Biochemist: The target is a DUF2283 domain-containing protein from Actinomycetota: MPDDYEIAVDFMDMTNDRHLWARAADARPGLELSIGRHVVVGDEDADPKVARIVAIDADGNVELEVLPGSVESHSDLLAPA

The starting nanobody, numbered sequentially, is: QVQLQESGGGLVQAGGSLRLSCAASGSSISNKNVGWYRQAPGKEREFVAGIYSGGETNYADSVKGRFTISRDNAKNTVYLQMNSLKPEDTAVYYCAVIVLEYDSSLLRYVRDYSYWGQGTQVTVSS

Backbone model:
Amino acid sequence: MPDDYEIAVDFMDMTNDRHLWARAADARPGLELSIGRHVVVGDEDADPKVARIVAIDADGNVELEVLPGSVESHSDLLAPA
Amino acid sequence: QVQLQESGGGLVQAGGSLRLSCAASGSSISNKNVGWYRQAPGKEREFVAGIYSGGETNYADSVKGRFTISRDNAKNTVYLQMNSLKPEDTAVYYCAVIVLEYDSSLLRYVRDYSYWGQGTQVTVSS
Repeated sequence: MPDDYEIAVDFMDMTNDRHLWARAADARPGLELSIGRHVVVGDEDADPKVARIVAIDADGNVELEVLPGSVESHSDLLAPA
Repeated sequence: QVQLQESGGGLVQAGGSLRLSCAASGSSISNKNVGWYRQAPGKEREFVAGIYSGGETNYADSVKGRFTISRDNAKNTVYLQMNSLKPEDTAVYYCAVIVLEYDSSLLRYVRDYSYWGQGTQVTVSS
């Protein structure tokens, strides 16, 4: 996984309400996942985006709401815990 | 069922421009995610540009600032405007439409199908 995003996604799977599901296996190893957390998401060749974790299912898969705009425009949401 | 036809490819000199079209028939693509991909000989297909159902666009780093994807819902067509073309842009360009379907078992939308055109050749001479 490239170093510039934490969860690999395919933005072409995004719904009209800007939601994606990603598997736990597509997240960077050791990334803590919790509802409400903002993470950087991306695929290999496209610009990354910021997303908010809105749900986690029983298998550890996450529902993401992808924020419009650049990662830089949302940098305050990515402040270290 | 969606049928896609790409057009607008051809031979162009470096620095030139082309506009590709992806005309859809069979069903509307106005609420669908649509992407342009390209494949050069001996290489894997790569993402070029996408336009999402909500209208936001995204681009591969290699084409950002030079290519623009757009959608004309009245014509059921997606375009790729390619400016400042380089020899490394030489490839067959494909459009693809992603169809999402609600999965009642998972209670979420999942990718059901991808529909692909037959491709249009773009050749950029130095």

Structural biologist: All structures and binding effects here are computed predictions, not measurements.

Biochemist: Do the nanobody substitutions N33H in CDR1 and N58H in CDR2 leave binding intact?

Structural biologist: No, predicted binding is severely impaired. N33 hydrogen-bonds to the backbone of target M12 and M14 and rests against M12, while N58 only grazes the target. The mutant has no reliable pose. Histidine may disrupt those hydrogen bonds, but either change could be responsible.

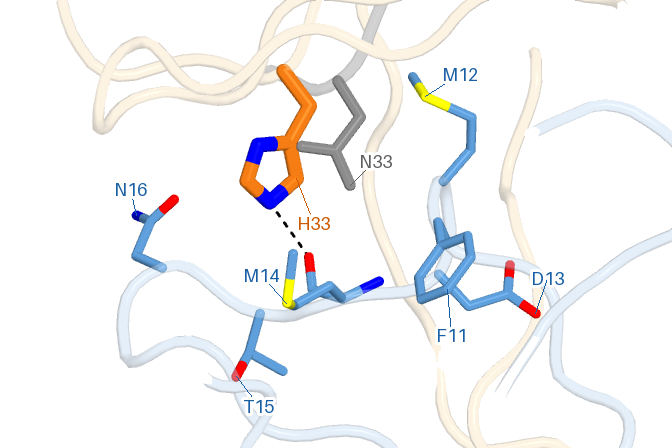
N33H near target M12 and M14, with the old side chain gray, the new one orange and target residues blue. Only one of the repeated predictions is pictured each time, with dashes for its possible hydrogen bonds; the text goes by what most predictions agree on, which may be fewer bonds.

Biochemist: Does the CDR2 mutant E56K/N58S lose affinity?

Structural biologist: Yes, predicted affinity falls sharply. E56 forms salt bridges with target R18 and K49, so lysine would plausibly turn attraction into repulsion. The complex is too uncertain to confirm that, and N58S may contribute.

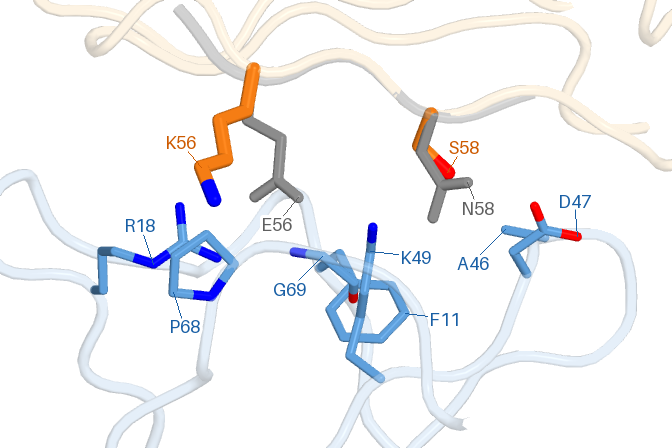
E56K and N58S laid onto the earlier pose, near target R18, D47 and K49.

Biochemist: Is G35Y, in CDR1, a stronger or weaker binder than the incumbent?

Structural biologist: Much weaker, by prediction. G35 just brushes target M12. The mutant cannot be placed confidently, but I suspect glycine leaves room that a tyrosine ring would crowd.

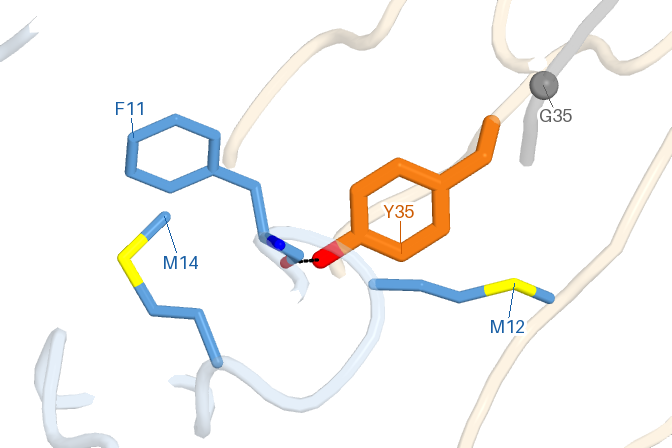
G35Y with target F11, M12 and M14.

Biochemist: Is R108Y, in CDR3, expected to increase affinity?

Structural biologist: No, little change is expected. R108 lies against target W21 and pairs with D57. Tyrosine gives up the salt bridge but contacts target H19, L20, W21 and E63, and hydrogen-bonds to the H19 backbone. The exchange seems even, and the starting design stays.

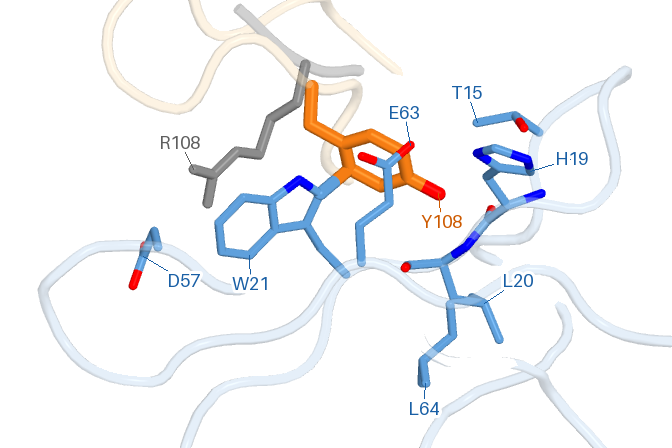
R108Y with target H19, L20, W21, D57 and E63.

Biochemist: Is binding lower or higher after N33W with the CDR2 substitutions S53N and N58K?

Structural biologist: Lower, in the prediction, with no dependable pose. Tryptophan is unlikely to reproduce N33's hydrogen bonds to the target backbone, and S53N alters a residue that hydrogen-bonds to target N16. With N58 changing too, I cannot apportion the loss.

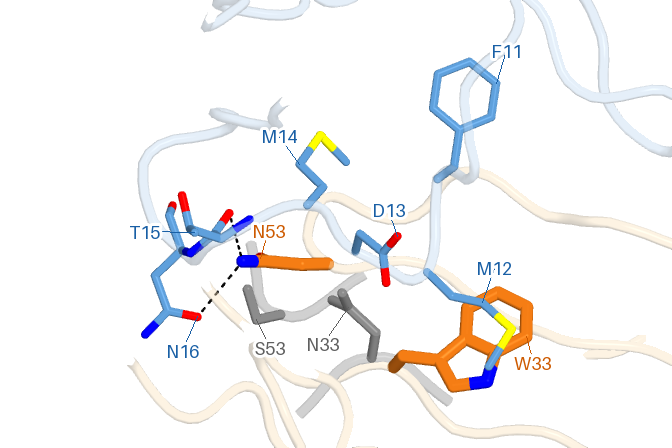
N33W and S53N with target M12, M14 and N16.

Biochemist: Does E56R alone leave binding intact?

Structural biologist: No, modelled binding is badly impaired. No convincing complex emerges, but this isolates position 56: a positive side chain replaces the acidic partner of target R18 and K49. Charge repulsion would explain both this and the earlier lysine mutant.

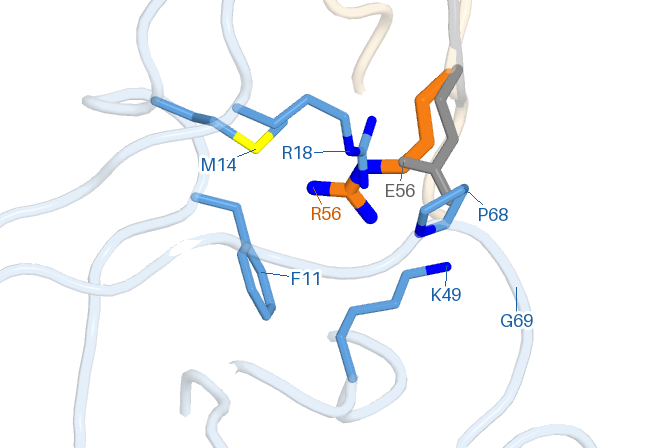
E56R laid onto the earlier pose, near target R18 and K49.

Biochemist: Does the CDR3 mutant I98R lose affinity?

Structural biologist: No, it gains predicted affinity and becomes the incumbent. Isoleucine only packs against target M12. Arginine keeps that contact and adds salt bridges to target D10 and D13, which nanobody R111 also engages. Its long stem and charged tip apparently suit a methionine flanked by acids. Elsewhere, framework K64 settles against target D47, while nanobody Y52 loses touch with M12.

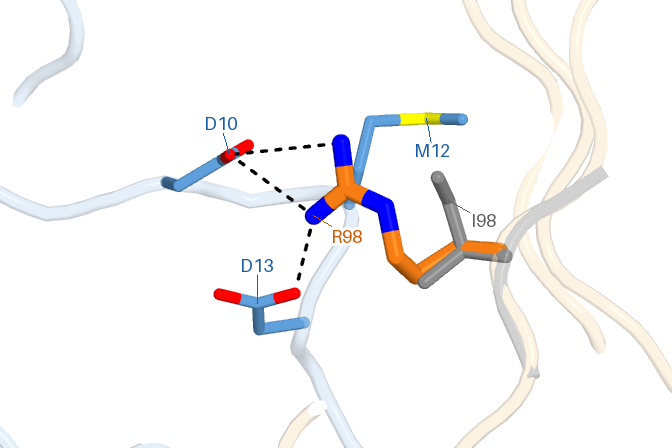
I98R with target D10, M12 and D13.

Biochemist: Is N33F with A96S and L100F, both in CDR3, stronger or weaker than the incumbent?

Structural biologist: Far weaker, as modelled, and its placement is uncertain. Phenylalanine cannot make N33's side-chain hydrogen bonds. L100 sits against target D13 and T15, where a ring might fit poorly, and A96 hardly reaches M12. Their effects cannot be separated.

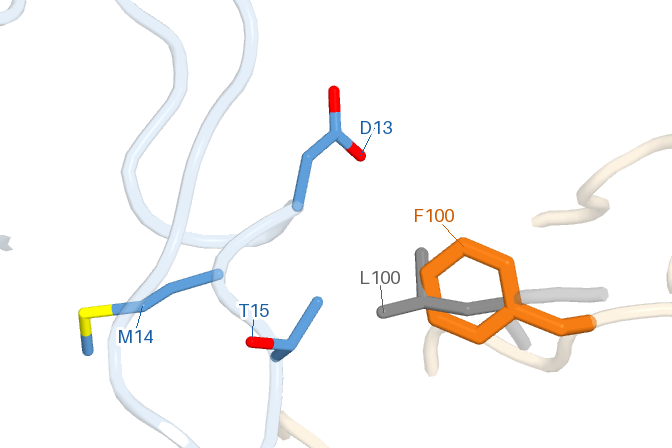
L100F laid onto the earlier pose, near target D13, M14 and T15.

Biochemist: Are Y52F in CDR2 and R98W together expected to increase affinity?

Structural biologist: No, a large decrease is expected. Y52, which packs against target F11 and M14, loses its hydroxyl, and tryptophan removes the charge that pairs R98 with D10 and D13. Both could matter, and there is no trustworthy pose to consult.

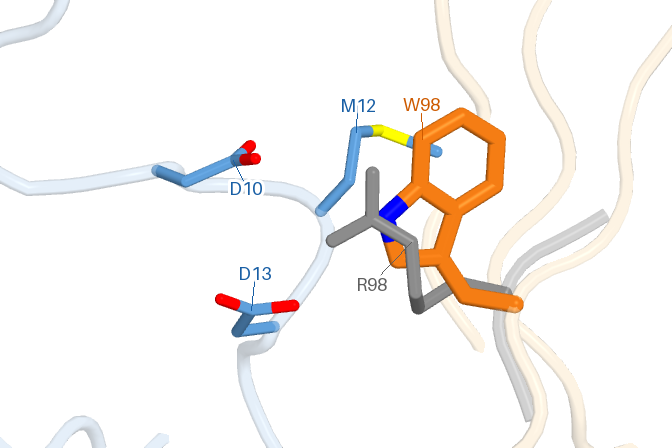
R98W with target D10, M12 and D13.

Biochemist: Is binding lower or higher after N31K in CDR1 plus R108Y?

Structural biologist: Predicted binding is lower, with no well-defined pose. N31 only skims target N16, while R108Y gives up the D57 salt bridge. R108Y was neutral earlier, which casts suspicion on the lysine, but that was before I98R.

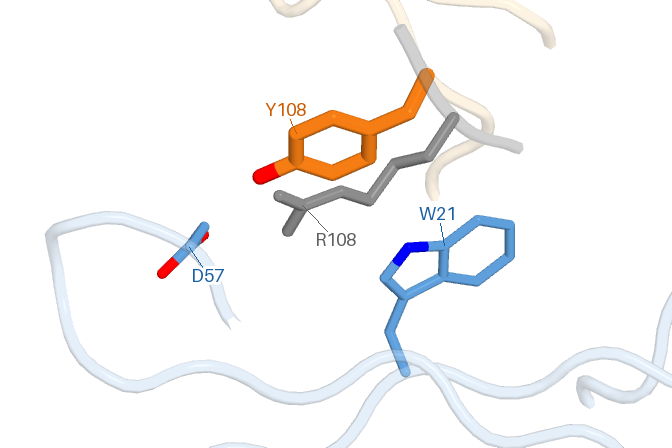
R108Y with target W21 and D57.

Biochemist: Does G54S in CDR2, with E101R and Y109H in CDR3, leave binding intact?

Structural biologist: Yes, and predicted binding improves, making this the incumbent. G54 had no stable contact, whereas serine touches target R18. Nanobody E56 now packs against R18 too, and S53's hydrogen bond shifts to the backbone of target N16. H109 rests on target T15 as tyrosine did, and neither residue at 101 makes a lasting contact. A snugger CDR2 may help, as might added positive charge near an acidic target, but no substitution is isolated.

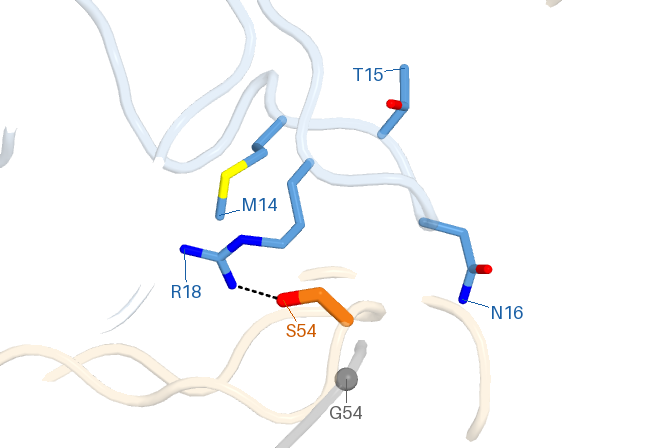
G54S with target N16 and R18.

Biochemist: Does Y52V/E56K lose affinity?

Structural biologist: Yes, a great deal is predicted to be lost. In the incumbent, Y52 covers target F11, M12 and M14, while E56 pairs with R18 and touches P68. The mutant's pose is unresolved, but valine would probably cover less, and lysine again reverses the charge beside R18.

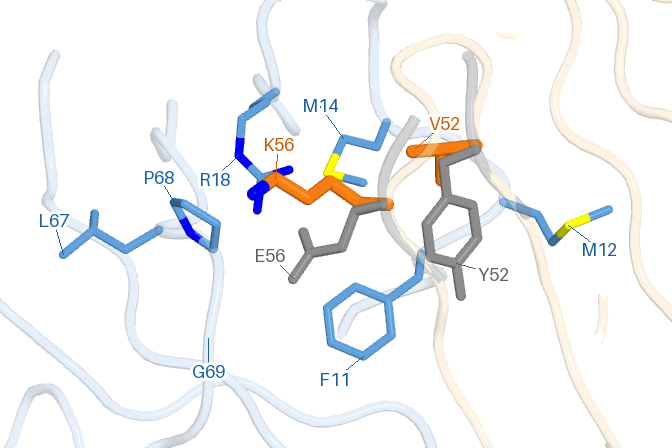
E56K and Y52V laid onto the earlier pose, near target F11, M12, M14, R18 and P68.

Biochemist: Is G35I stronger or weaker than the incumbent?

Structural biologist: The prediction is much weaker, without a credible pose. Like tyrosine, isoleucine adds bulk where glycine barely meets target M12. Crowding or a strained nanobody backbone would fit both results.

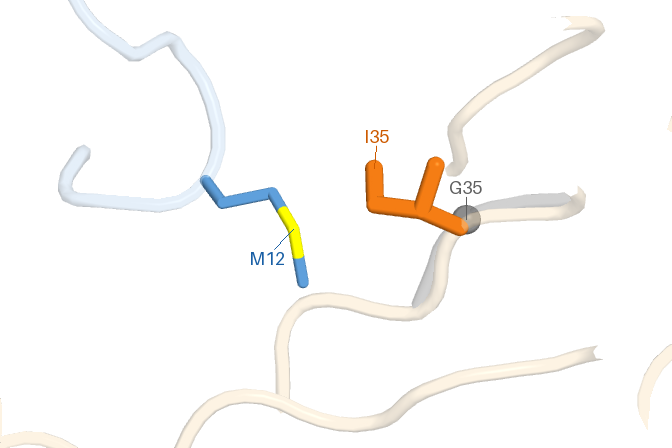
G35I with target M12.

Biochemist: Are T57H in CDR2 and V99T in CDR3 expected to increase affinity?

Structural biologist: Yes, an increase is expected, and both are carried forward. Their own contacts do not explain it: position 57 only grazes target K49 before and after, and 99 has no persistent contact. Nanobody S54 gains packing against target N16, and R111 against D13, so the effect may be indirect.

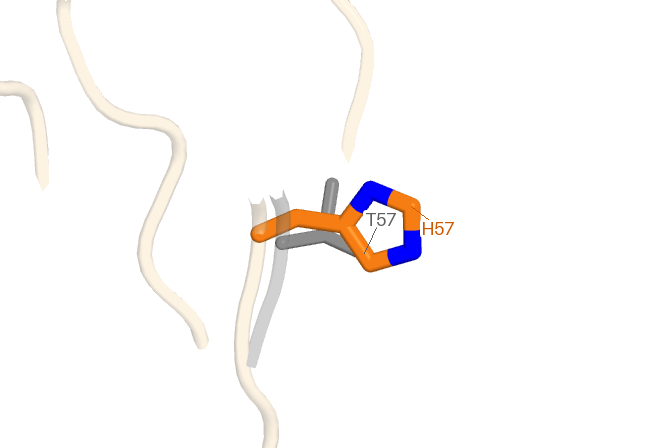
T57H, with no target residue close enough to be drawn.

Biochemist: Is binding lower or higher after S53N alone?

Structural biologist: Lower, as computed. Both serine and asparagine pack against target N16 and hydrogen-bond to its backbone, so the contacts offer no explanation. The smaller residue may simply fit more comfortably.

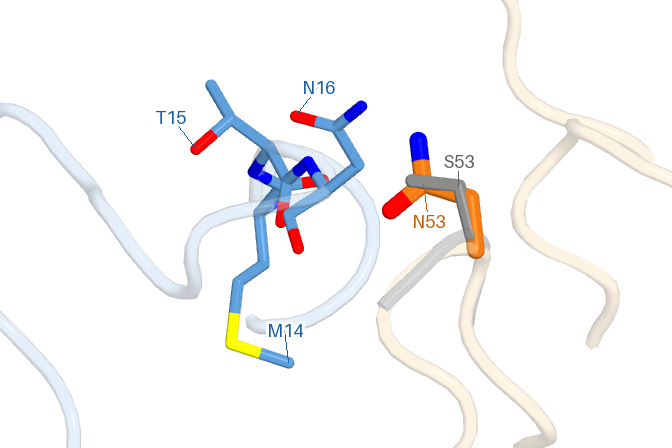
S53N with target M14, T15 and N16.

Biochemist: Does Y52F alone leave binding intact?

Structural biologist: No, it impairs predicted binding. Phenylalanine meets target F11, M12 and M14 just as tyrosine does. The hydroxyl evidently matters in the model, though the contacts do not show why.

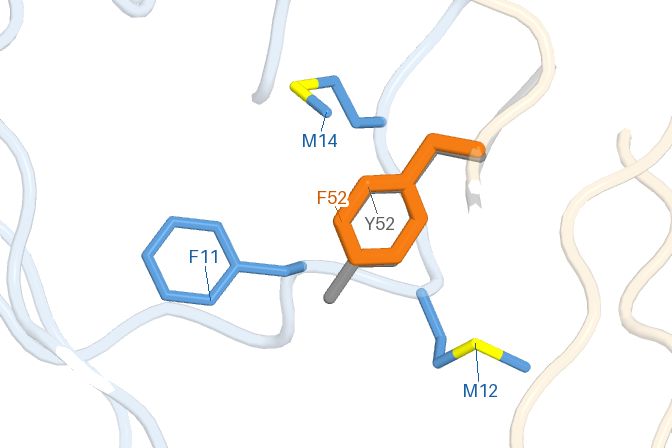
Y52F with target F11, M12 and M14.

Biochemist: Which design is best overall?

Structural biologist: The one carrying G54S, T57H, I98R, V99T, E101R and Y109H. Its predicted binding is far better than the starting design's, with a moderately confident interface: QVQLQESGGGLVQAGGSLRLSCAASGSSISNKNVGWYRQAPGKEREFVAGIYSSGEHNYADSVKGRFTISRDNAKNTVYLQMNSLKPEDTAVYYCAVRTLRYDSSLLRHVRDYSYWGQGTQVTVSS

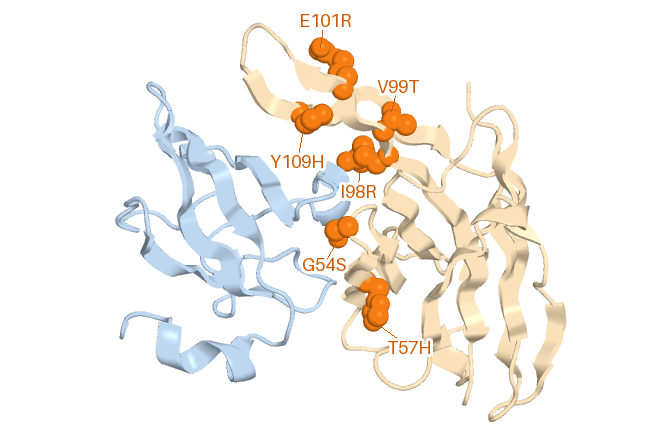
The final complex, with the target pale blue, the nanobody pale orange and side chains that differ from the start as orange spheres.

Biochemist: What does this target want from a binder?

Structural biologist: The predictions favor close complementarity to the target stretch from D10 to R18. On the nanobody, that means arginines at 98 and 111 for D10 and D13, an acid at 56 for R18, tyrosine at 52 over F11, M12 and M14, and small serine at 53 beside N16. N33 hydrogen-bonds to the target backbone and seems worth keeping, though it was never changed alone.

Around that core, nanobody L100 and H109 cover target T15, framework F47 meets A46, and N58, Y59 and K64 hold D47. Position 108, against target W21, accepts arginine or tyrosine, at least in the starting design. The predictions argue against bulk at 35, positive charge at 56, asparagine at 53 and removing the hydroxyl at 52, and less conclusively against aromatic rings at 33 or 98.